Interviewer: We're discussing a nanobody aimed at a DUF2577 domain-containing protein from Peptostreptococcaceae. The target's sequence: MKDNNPMLELAALIEGLIKDAKEEEVFLGEVKSGYPNLKIKFKDIILEKENLLISSLVKDRLDKKPMYKNDYKYEIKTGDTVVMLARGDKFVIIDKVVSI
The starting nanobody, numbered straight along its chain: EVQLLESGGGLVQAGDSLRLSCAASGRTLSILAMGWFRQAPGKEREFVAAINIYSRLTYYADSVKGRFTISRDNAKNTVYLQMNSLKPEDTAIYYCAASSKGPLSRAPREDFYDYWGQGTQVTVSS

Co-folded model of the target and the binder:
């Protein structure tokens, strides 16, 4: 017997809208080759320059030269994890992430 | 090793709508894009539409823009082709295809795709 309960029909509609809003938009990748020749493993895919963008803030930090010996240098290197957004045909690298 | 299975084809009348589905199985983590091609009797197979399954960027052949819509499910292993305002010229076998490549501007090329379905028949009568 089919359920003709309007509350169930409404609940199904709301569930669909919630699933659409919860669509994954943020992705993690493993760095396989560091900046400037980035290769990022994402699932079973290796993302390279044609697939990647990087935020301007992160690029500025990567390109900044240390003023003094032993100054901290921001790097993205093999083994790092990066957080990305998928936009157009590109994954946009927002930053690397580290354990606390 | 990805397997693609199309469904939803059939016989409809001009002006009708139809939705095709393509389910991917196997090593689906290697897929970045999915698309549809079609082949009418006596003609070469032609590109219809493609989608980047992560960003949802879409690309359409000019002959179907405004009438057809490609989309995918939240799990990213099924794509749909919603075909509205169907014409007899849309009669063809529709093939699903999948690719691990970018960019989507190369999607009209058959060599962009690594995996192909068996096809589903769509017939539009006047």
């Amino acid at each position: 017997m089919k359920d003709n309960n309007p509350m169930l029909e409404l609940a199904a509609l709301i569930e669909g809208l919630i699933k659409d809003a919860k669509e994954e938009e943020v992705f993690l990748g493993e760095v396989k080759s560091g900046y400037p020749n980035l290769k990022i493993k994402f699932k079973d895919i290796i993302l390279e320059k044609e697939n990647l963008l990087i935020s301007s803030l992160v690029k500025d930090r990567l390109d900044k030269k240390p003023m003094y010996k032993n100054d901290y240098k921001y790097e993205i290197k093999t083994g790092d994890t990066v957080v990305m957004l998928a936009r157009g045909d590109k994954f946009v690298i927002i930053d690397k992430v580290v354990s606390i | 090793e990805v397997q693609l299975l199309e469904s939803g084809g059939g016989l409809v009348q001009a002006g009708d709508s139809l939705r095709l589905s393509c389910a991917a199985s196997g090593r689906t983590l290697s897929i970045l894009a999915m698309g549809w091609f079609r082949q009418a009797p006596g003609k070469e197979r032609e590109f219809v539409a493609a989608i980047n399954i992560y960003s949802r960027l879409t690309y359409y052949a000019d002959s179907v823009k405004g009438r057809f819509t490609i989309s995918r499910d939240n799990a990213k292993n099924t794509v749909y082709l919603q075909m509205n305002s169907l014409k007899p010229e849309d009669t063809a076998i529709y093939y699903c295809a999948a690719s691990s490549k970018g960019p989507l501007s190369r999607a009209p090329r058959e060599d962009f795709y690594d995996y192909w379905g068996q096809g589903t028949q769509v017939t539009v009568s006047s």
How does the starting design sit?

Designer: Three binding loops do most of the work. In the first, the binder's Arg27 forms a salt bridge with the target's Asp44, Leu29 rests on Lys43 and Asp44 with a backbone-to-backbone hydrogen bond to Asp44, and Leu32 touches Ile45 and Phe91. In the second, Tyr54 nestles among Phe27, Phe42, Lys43 and Phe91. Ser55 lies on Ala86, Arg87 and Gly88 and its side chain hydrogen-bonds to Gly88's backbone, while Leu57 covers Gly88 and Asp89. Arg56 and the framework's Arg72 both form salt bridges with Glu23. In the third, Pro103 lies on Asp89, and Leu104's backbone hydrogen-bonds to Asp89. All of this is computed: both the structures and the binding effects we discuss are predictions, not measurements.

Interviewer: Take that design as the baseline. Good or bad for binding: Leu29 to Asp, Ile53 to Ala and Leu57 to Arg?

Designer: Bad, by prediction. Leu29 and Leu57 give up the contacts I described; Ile53 has no steady one. The variant's modelled pose is too uncertain to show what replaces them. One likely problem is Asp29, which brings a negative charge towards the target's negative Asp44. The baseline stays.

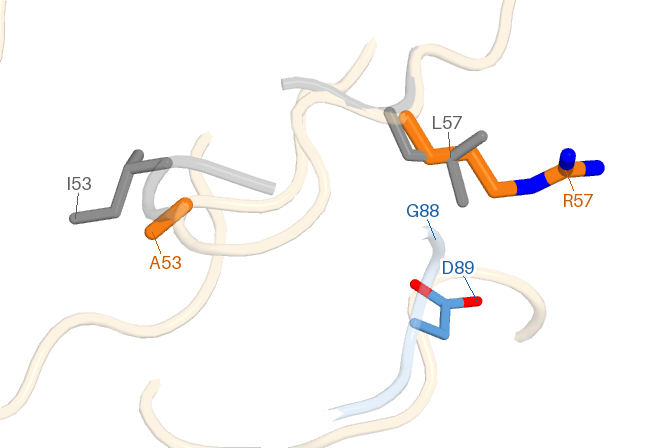
Leu57 to Arg and Ile53 to Ala near the target's Gly88 and Asp89, laid over the earlier pose, with old side chains gray, new ones orange and target residues blue. Dashes in these pictures mark polar contacts in a single prediction; the text follows the consensus of the predictions, so the two can differ.

Interviewer: Is the variant with Leu32 to Phe, Pro103 to Tyr and Leu104 to Lys a stronger binder than the baseline?

Designer: No, it's predicted to be weaker. Leu32 had touched Ile45 and Phe91, while Pro103 and Leu104 met Asp89. The new contacts can't be read reliably. Lys104 should suit acidic Asp89 by charge, so the contacts alone don't explain the loss. The baseline is unchanged.

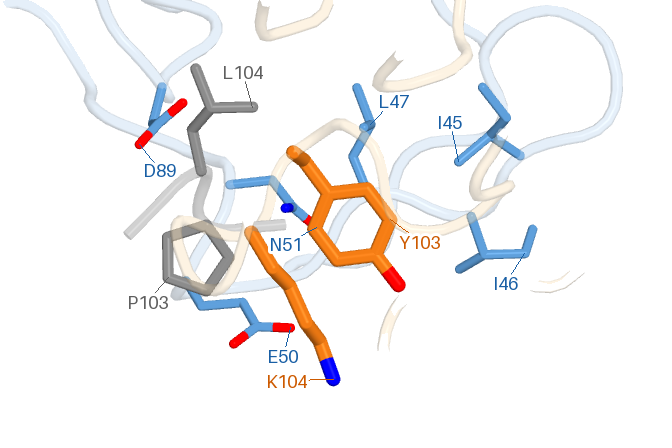
Pro103 to Tyr and Leu104 to Lys, laid over the earlier pose, with target residues including Glu50, Asn51 and Asp89.

Interviewer: What verdict would you give Leu29 to Ile, Arg56 to Lys and Ser105 to Ala?

Designer: Unfavourable; predicted binding goes down. Leu29 held Lys43 and Asp44, Arg56 paired with Glu23, and Ser105 only grazed Asp89. These are mild swaps: Ile is still greasy and Lys still positive. With no dependable view of the new interface, the cause stays open, and so does the share each mutation bears. We keep the baseline.

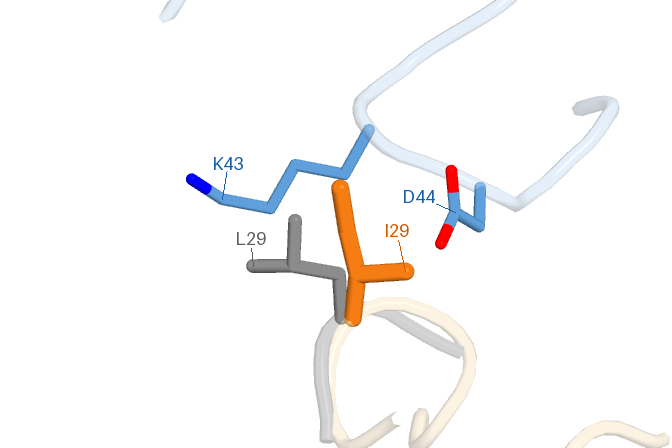
Leu29 to Ile beside the target's Lys43 and Asp44, laid over the earlier pose.

Interviewer: Can the variant with Arg56 to Lys, Gly102 to Asn and Pro103 to Ala out-bind the baseline?

Designer: No, it's predicted to fall short. Arg56 had its salt bridge with Glu23, Gly102 made slight contact with Glu50 and Asn51, and Pro103 covered Asp89. Ala is smaller than Pro, so it may cover Asp89 less well, but the model leaves the new arrangement unresolved. The baseline carries on.

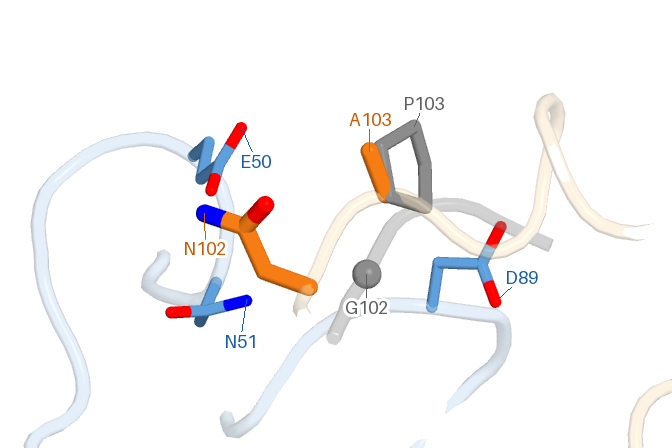
Gly102 to Asn and Pro103 to Ala near the target's Glu50, Asn51 and Asp89, laid over the earlier pose.

Interviewer: Would Leu29 to His, Arg56 to Tyr and Pro103 to Met tighten or loosen the grip on the target?

Designer: Loosen it, the predictions say. The original residues served Lys43 and Asp44, Glu23, and Asp89 respectively. Tyr56 has no positive charge to offer Glu23, which is a plausible reason, though the three changes can't be separated and their new contacts are unclear. The baseline holds.

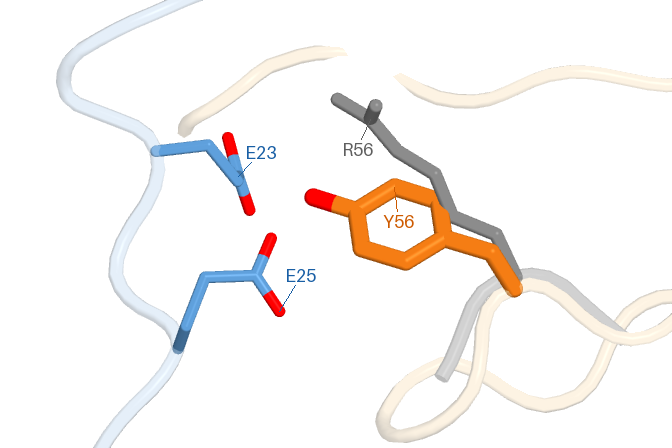
Arg56 to Tyr near the target's Glu23 and Glu25, laid over the earlier pose.

Interviewer: Do Tyr54 to Phe, Ser55 to Ala and Leu57 to Glu help or hurt?

Designer: They hurt, in the predictions. Tyr54 sat among the target's phenylalanines, Ser55 hydrogen-bonded to Gly88's backbone, and Leu57 lay on Gly88 and Asp89. Ala has no hydroxyl, so it can't replace Ser55's side-chain bond, which may be part of the loss. The replacement contacts remain uncertain, and the baseline doesn't move.

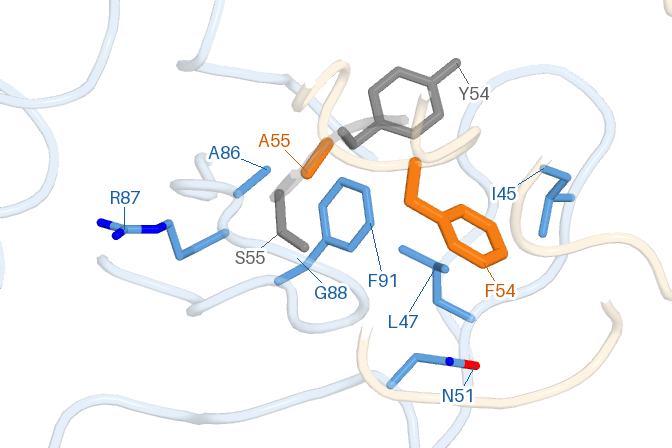
Tyr54 to Phe and Ser55 to Ala, with target residues including Ala86, Arg87, Gly88 and Phe91.

Interviewer: Good or bad for binding: Leu29 to Val, Arg56 to Thr and Leu57 to Met?

Designer: Bad, as predicted. Leu29's contacts with Lys43 and Asp44, Arg56's salt bridge with Glu23 and Leu57's cover over Gly88 and Asp89 are all put at risk. Thr is uncharged, so it can't keep that salt bridge; that may matter here. The computed pose is too shaky to say more. Same baseline.

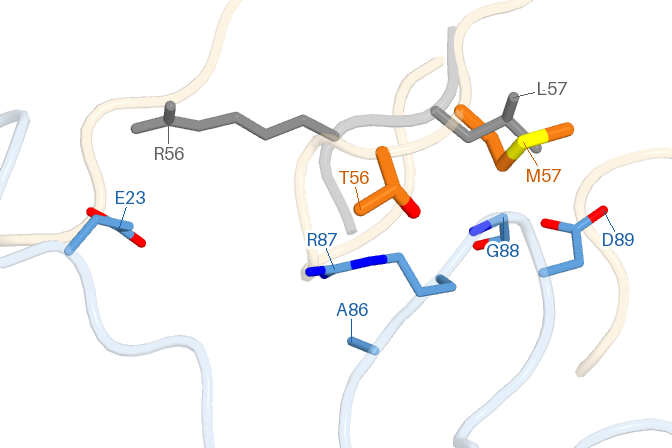
Leu57 to Met and Arg56 to Thr, laid over the earlier pose, with target residues including Glu23, Gly88 and Asp89.

Interviewer: Is the variant with Leu29 to Arg, Asn52 to Met and Tyr54 to Lys a stronger binder than the baseline?

Designer: No, weaker, by prediction. Leu29 met Lys43 and Asp44, Asn52 lightly touched Gly88 and Asp89, and Tyr54 filled the space by Phe27, Phe42, Lys43 and Phe91. Lys54 would put a charged chain where an aromatic ring had been, a probable mismatch. What actually forms isn't clear. The baseline remains.

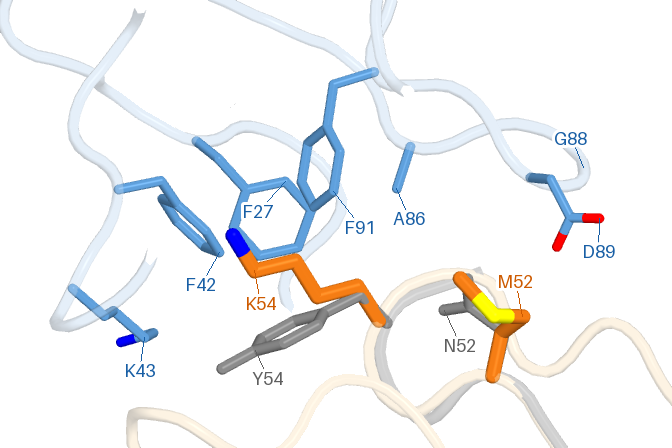
Tyr54 to Lys and Asn52 to Met, laid over the earlier pose, with target residues including Phe27, Phe42, Asp89 and Phe91.

Interviewer: What verdict would you give Leu29 to Ile, Leu104 to Pro and Ser105 to Arg?

Designer: Unfavourable; binding is expected to drop. Besides Leu29's hold on Lys43 and Asp44, this touches two third-loop residues near Asp89: Leu104, with its backbone bond, and Ser105, with only slight contact. Pro is stiff and could disturb the local backbone, but the modelled interface is too indistinct to confirm it. The baseline stands.

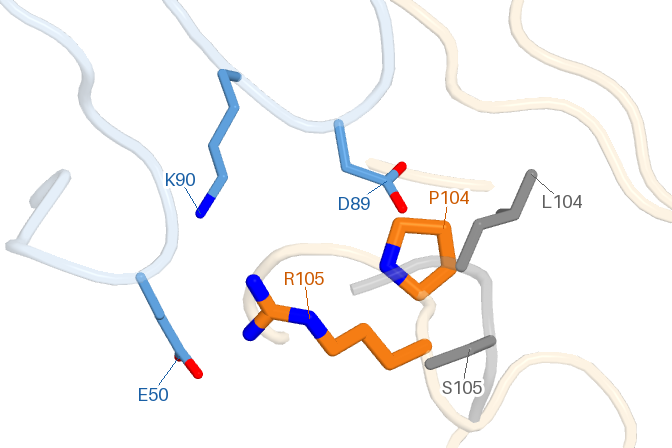
Ser105 to Arg and Leu104 to Pro near the target's Glu50, Asp89 and Lys90, laid over the earlier pose.

Interviewer: Can the variant with Ile53 to Ala, Leu57 to Tyr and Asp111 to Ser out-bind the baseline?

Designer: No, it falls short in the predictions. Only Leu57 had a firm contact, with Gly88 and Asp89; Ile53 and Asp111 had none that lasted. The contacts don't explain this result, and the new ones aren't settled enough to help. We stay with the baseline.

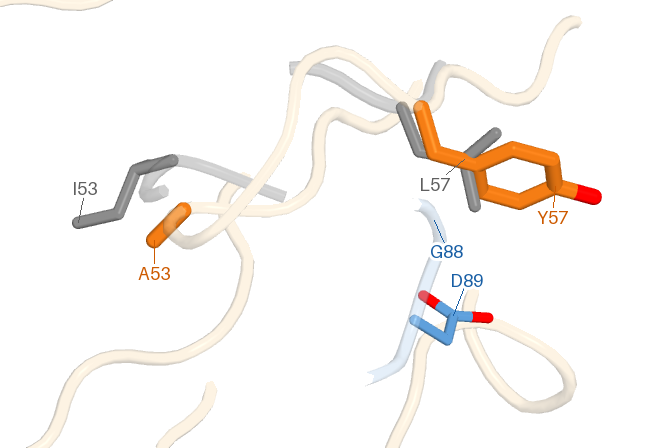
Leu57 to Tyr and Ile53 to Ala near the target's Gly88 and Asp89, laid over the earlier pose.

Interviewer: Would Ile31 to Leu, Leu104 to Ile and Ser105 to Arg tighten or loosen the grip?

Designer: Loosen it, by prediction. Ile31 made slight contact with Ile45, and Leu104 and Ser105 both sat by Asp89. Two of the swaps exchange one greasy side chain for another of the same size, and Arg should tolerate an acidic neighbour, so the contacts offer no clear reason. The baseline is kept.

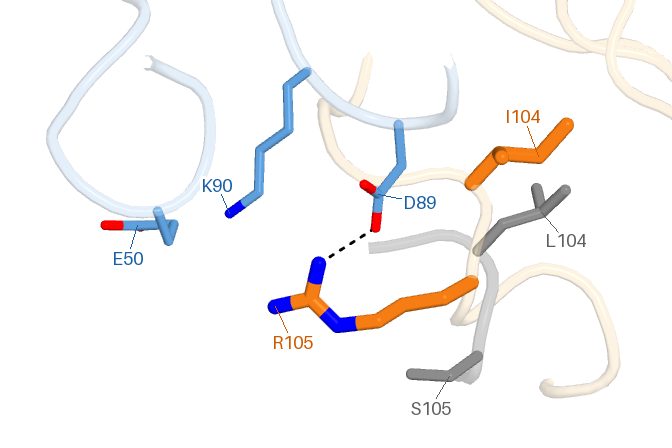
Ser105 to Arg and Leu104 to Ile near the target's Glu50, Asp89 and Lys90.

Interviewer: Do Leu29 to Met, Tyr54 to Leu and Arg56 to Trp help or hurt?

Designer: They hurt, according to the model. They alter the contacts at Lys43 and Asp44, the aromatic patch around Tyr54, and the salt bridge with Glu23. Leu54 is greasy but lacks a ring, which may suit the phenylalanines less well. No single mutation can be blamed, and the new contacts can't be trusted. The baseline stays put.

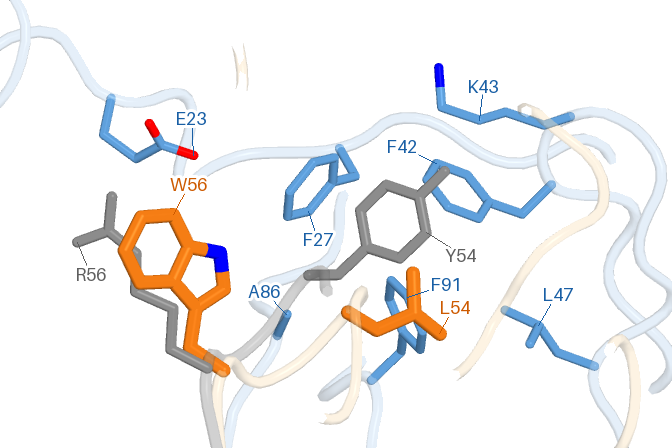
Tyr54 to Leu and Arg56 to Trp, laid over the earlier pose, with target residues including Glu23, Phe27, Phe42 and Phe91.

Interviewer: Good or bad for binding: Tyr54 to Phe, Leu57 to Tyr and Glu110 to Gln?

Designer: Neither good nor bad; predicted binding is about the same. Here the contacts are readable. Phe54 keeps all of Tyr54's neighbours, probably because it keeps the ring, and Tyr57 still covers Gly88 and Asp89. Residue 110 touches nothing steadily before or after. Elsewhere, Arg27 gains packing on Asp44, while Leu32 loses Ile45 and Arg72 loses its salt bridge with Glu23. A tie doesn't replace the baseline.

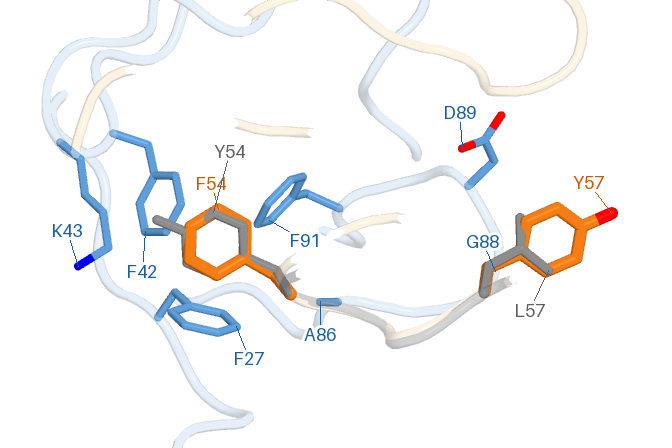
Tyr54 to Phe and Leu57 to Tyr, with target residues including Phe27, Phe42, Gly88, Asp89 and Phe91.

Interviewer: Is the variant with Leu29 to Ser, Tyr54 to Phe and Leu57 to Arg a stronger binder than the baseline?

Designer: No, it's predicted to be weaker. Phe54 kept its contacts in the previous variant, so suspicion leans towards the other two, without proof. Ser29 is smaller than Leu and may cover Lys43 and Asp44 less well. Arg57 replaces the Leu on Gly88 and Asp89, with an unclear result. The original baseline still leads.

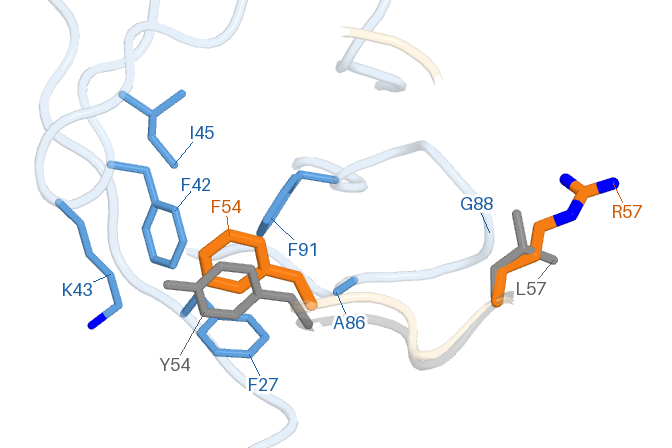
Tyr54 to Phe and Leu57 to Arg, laid over the earlier pose, with target residues including Phe27, Phe42, Gly88 and Phe91.

Interviewer: What verdict would you give Leu29 to Asn, Leu57 to Tyr and Glu110 to Gln?

Designer: Favourable; predicted binding goes up. Asn29 keeps the contacts with Lys43 and Asp44, including the backbone hydrogen bond, and Tyr57 keeps Gly88 and Asp89. Gln110 makes no steady contact. Leu104 now also packs against Asp89, which may contribute, though the gain belongs to the set. All three mutations carry forward into a new baseline.

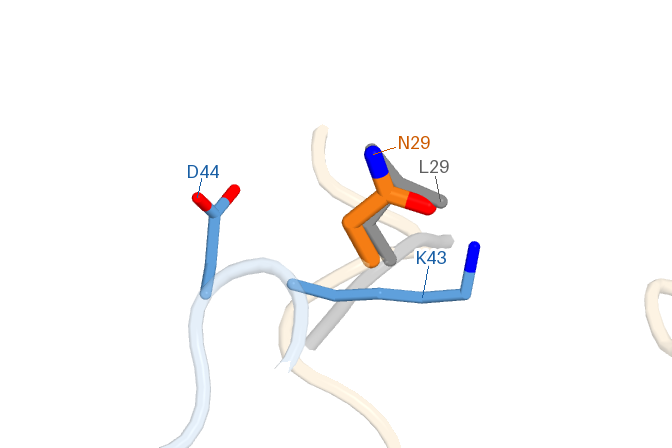
Leu29 to Asn beside the target's Lys43 and Asp44.

Interviewer: From that baseline, can the variant with Ser55 to Glu, Tyr57 to Asn and Ser100 to Gly out-bind it?

Designer: No, it falls far short in the predictions. Ser55 had packed on Ala86 and Arg87 and hydrogen-bonded to Gly88's backbone, Tyr57 covered Gly88 and Asp89, and Ser100 brushed Ile45. Glu is bigger than Ser and charged, so it may fit poorly in that close contact. The new contacts are unresolved. The baseline keeps Asn29, Tyr57 and Gln110.

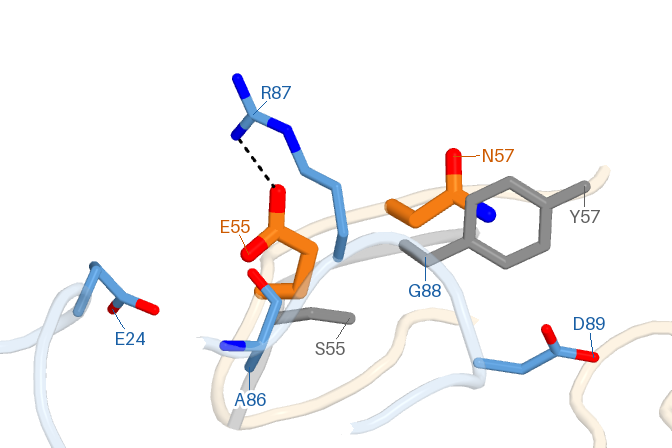
Ser55 to Glu and Tyr57 to Asn, with target residues including Ala86, Arg87, Gly88 and Asp89.

Interviewer: Would Asn29 to Leu, Asn52 to Leu and Tyr57 to Leu tighten or loosen the grip?

Designer: Tighten it, by prediction. Positions 29 and 57 return to their starting residues. Leu29 keeps the contacts Asn29 had, and Leu57 now packs on Gly88 alone. Leu52 turns a faint touch into packing on Asp89, perhaps because it's bulkier and greasier than Asn. Ser30 gains Asp44, Ser55 gains Gly88 packing, and Gly102's backbone bonds to Asn51, while Leu104 loses its backbone bond to Asp89. All three mutations join the baseline, which retains Gln110.

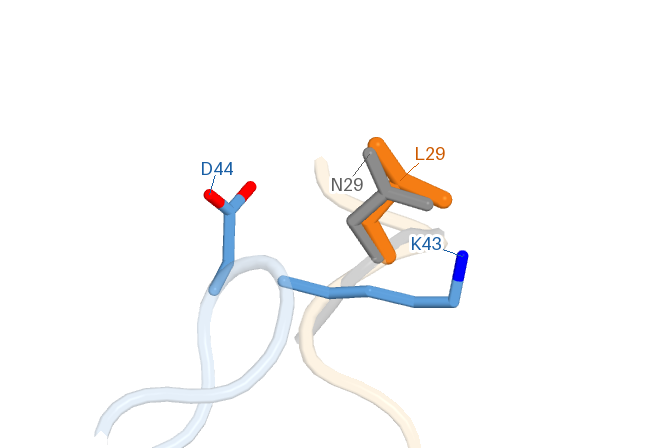
Asn29 to Leu beside the target's Lys43 and Asp44.

Interviewer: Do Ile53 to Trp, Arg56 to Lys and Asp111 to Ser help or hurt?

Designer: They help, the predictions say. Arg56 was merely packing on Glu23 in this baseline; Lys56 forms a salt bridge with it, as its positive charge allows. Arg72 regains its own salt bridge with Glu23, and Leu104 packs on Phe91. Trp53 and Ser111 show no steady contact, so any part they play is unexplained. All three become part of the baseline.

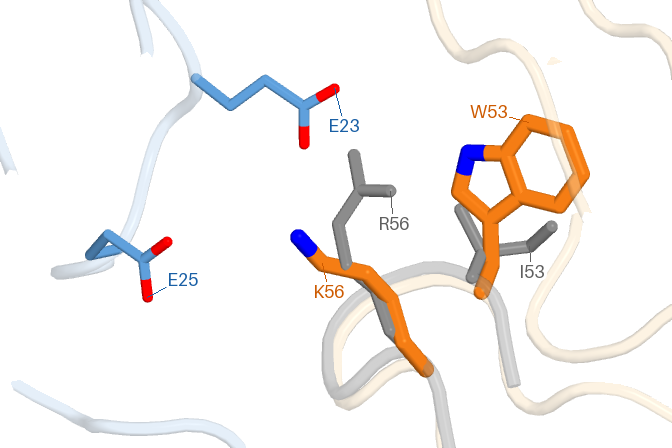
Arg56 to Lys and Ile53 to Trp, with the target's Glu23 and Glu25.

Interviewer: Good or bad for binding: Ser30 to Thr, Ser55 to Thr and Leu57 to Ile?

Designer: Bad, and by a large margin in the predictions. Ser30 was on Asp44, Ser55 on Ala86, Arg87 and Gly88 with its side-chain hydrogen bond, and Leu57 on Gly88. Thr keeps a hydroxyl but is bulkier than Ser, which may crowd position 55. The model gives no firm replacement contacts, and the baseline is retained.

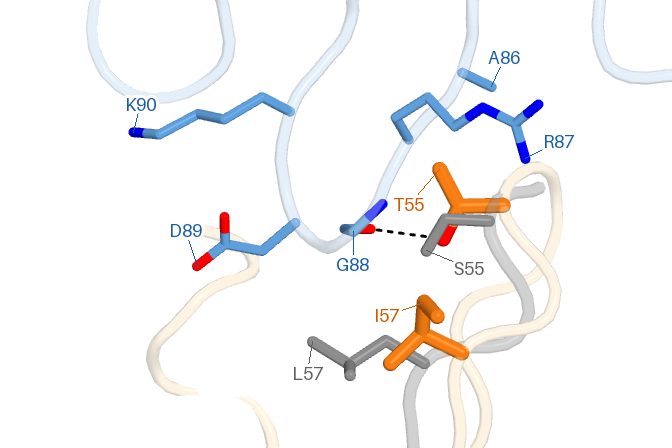
Ser55 to Thr and Leu57 to Ile, with target residues including Ala86, Arg87, Gly88 and Asp89.

Interviewer: Which design comes out best overall?

Designer: The current baseline, predicted to bind far better than the start. It differs by Asn52 to Leu, Ile53 to Trp, Arg56 to Lys, Glu110 to Gln and Asp111 to Ser. Its sequence: EVQLLESGGGLVQAGDSLRLSCAASGRTLSILAMGWFRQAPGKEREFVAAILWYSKLTYYADSVKGRFTISRDNAKNTVYLQMNSLKPEDTAIYYCAASSKGPLSRAPRQSFYDYWGQGTQVTVSS

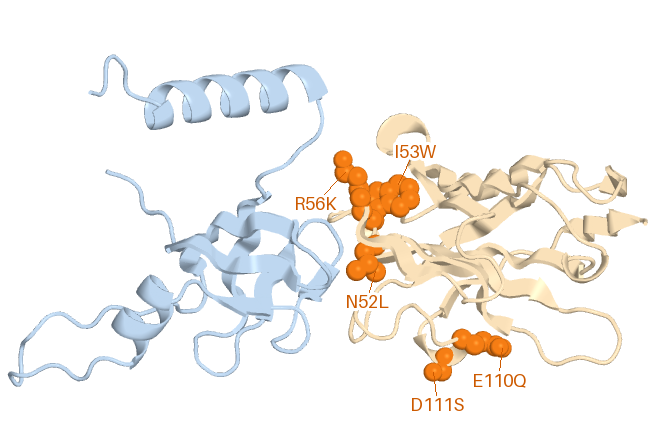
The whole final complex, with the target pale blue, the binder pale orange and the side chains that differ from the start shown as orange spheres.

Interviewer: So what does this target want from a binder?

Designer: The predictions favor an aromatic ring at 54, against Phe27, Phe42 and Phe91: Tyr and Phe both hold those contacts, while Lys and Leu appear only in weaker sets. At 55 they favor Ser, small and able to hydrogen-bond to Gly88's backbone; Ala, Glu and Thr all sit in losing combinations. At 56 they favor a positive charge facing Glu23. Lys works in the best design, though it also appears in two losing sets, and uncharged Tyr, Thr and Trp only in losing ones. Arg27 and Arg72, never changed, offer positive charge to Asp44 and Glu23.

At 29, Leu and Asn both keep the contacts with Lys43 and Asp44, so greasiness alone isn't the rule; the other substitutions there all come in losing sets. Leu or Tyr can cover Gly88 at 57, and Leu at 52 adds packing on Asp89. In the third loop, keeping Gly102, Pro103 and Leu104 looks prudent, since every set that changes them loses. What to avoid is losing the ring at 54, the positive charge at 56 or the small Ser at 55. Those cautions stay provisional, because the mutations always came in threes.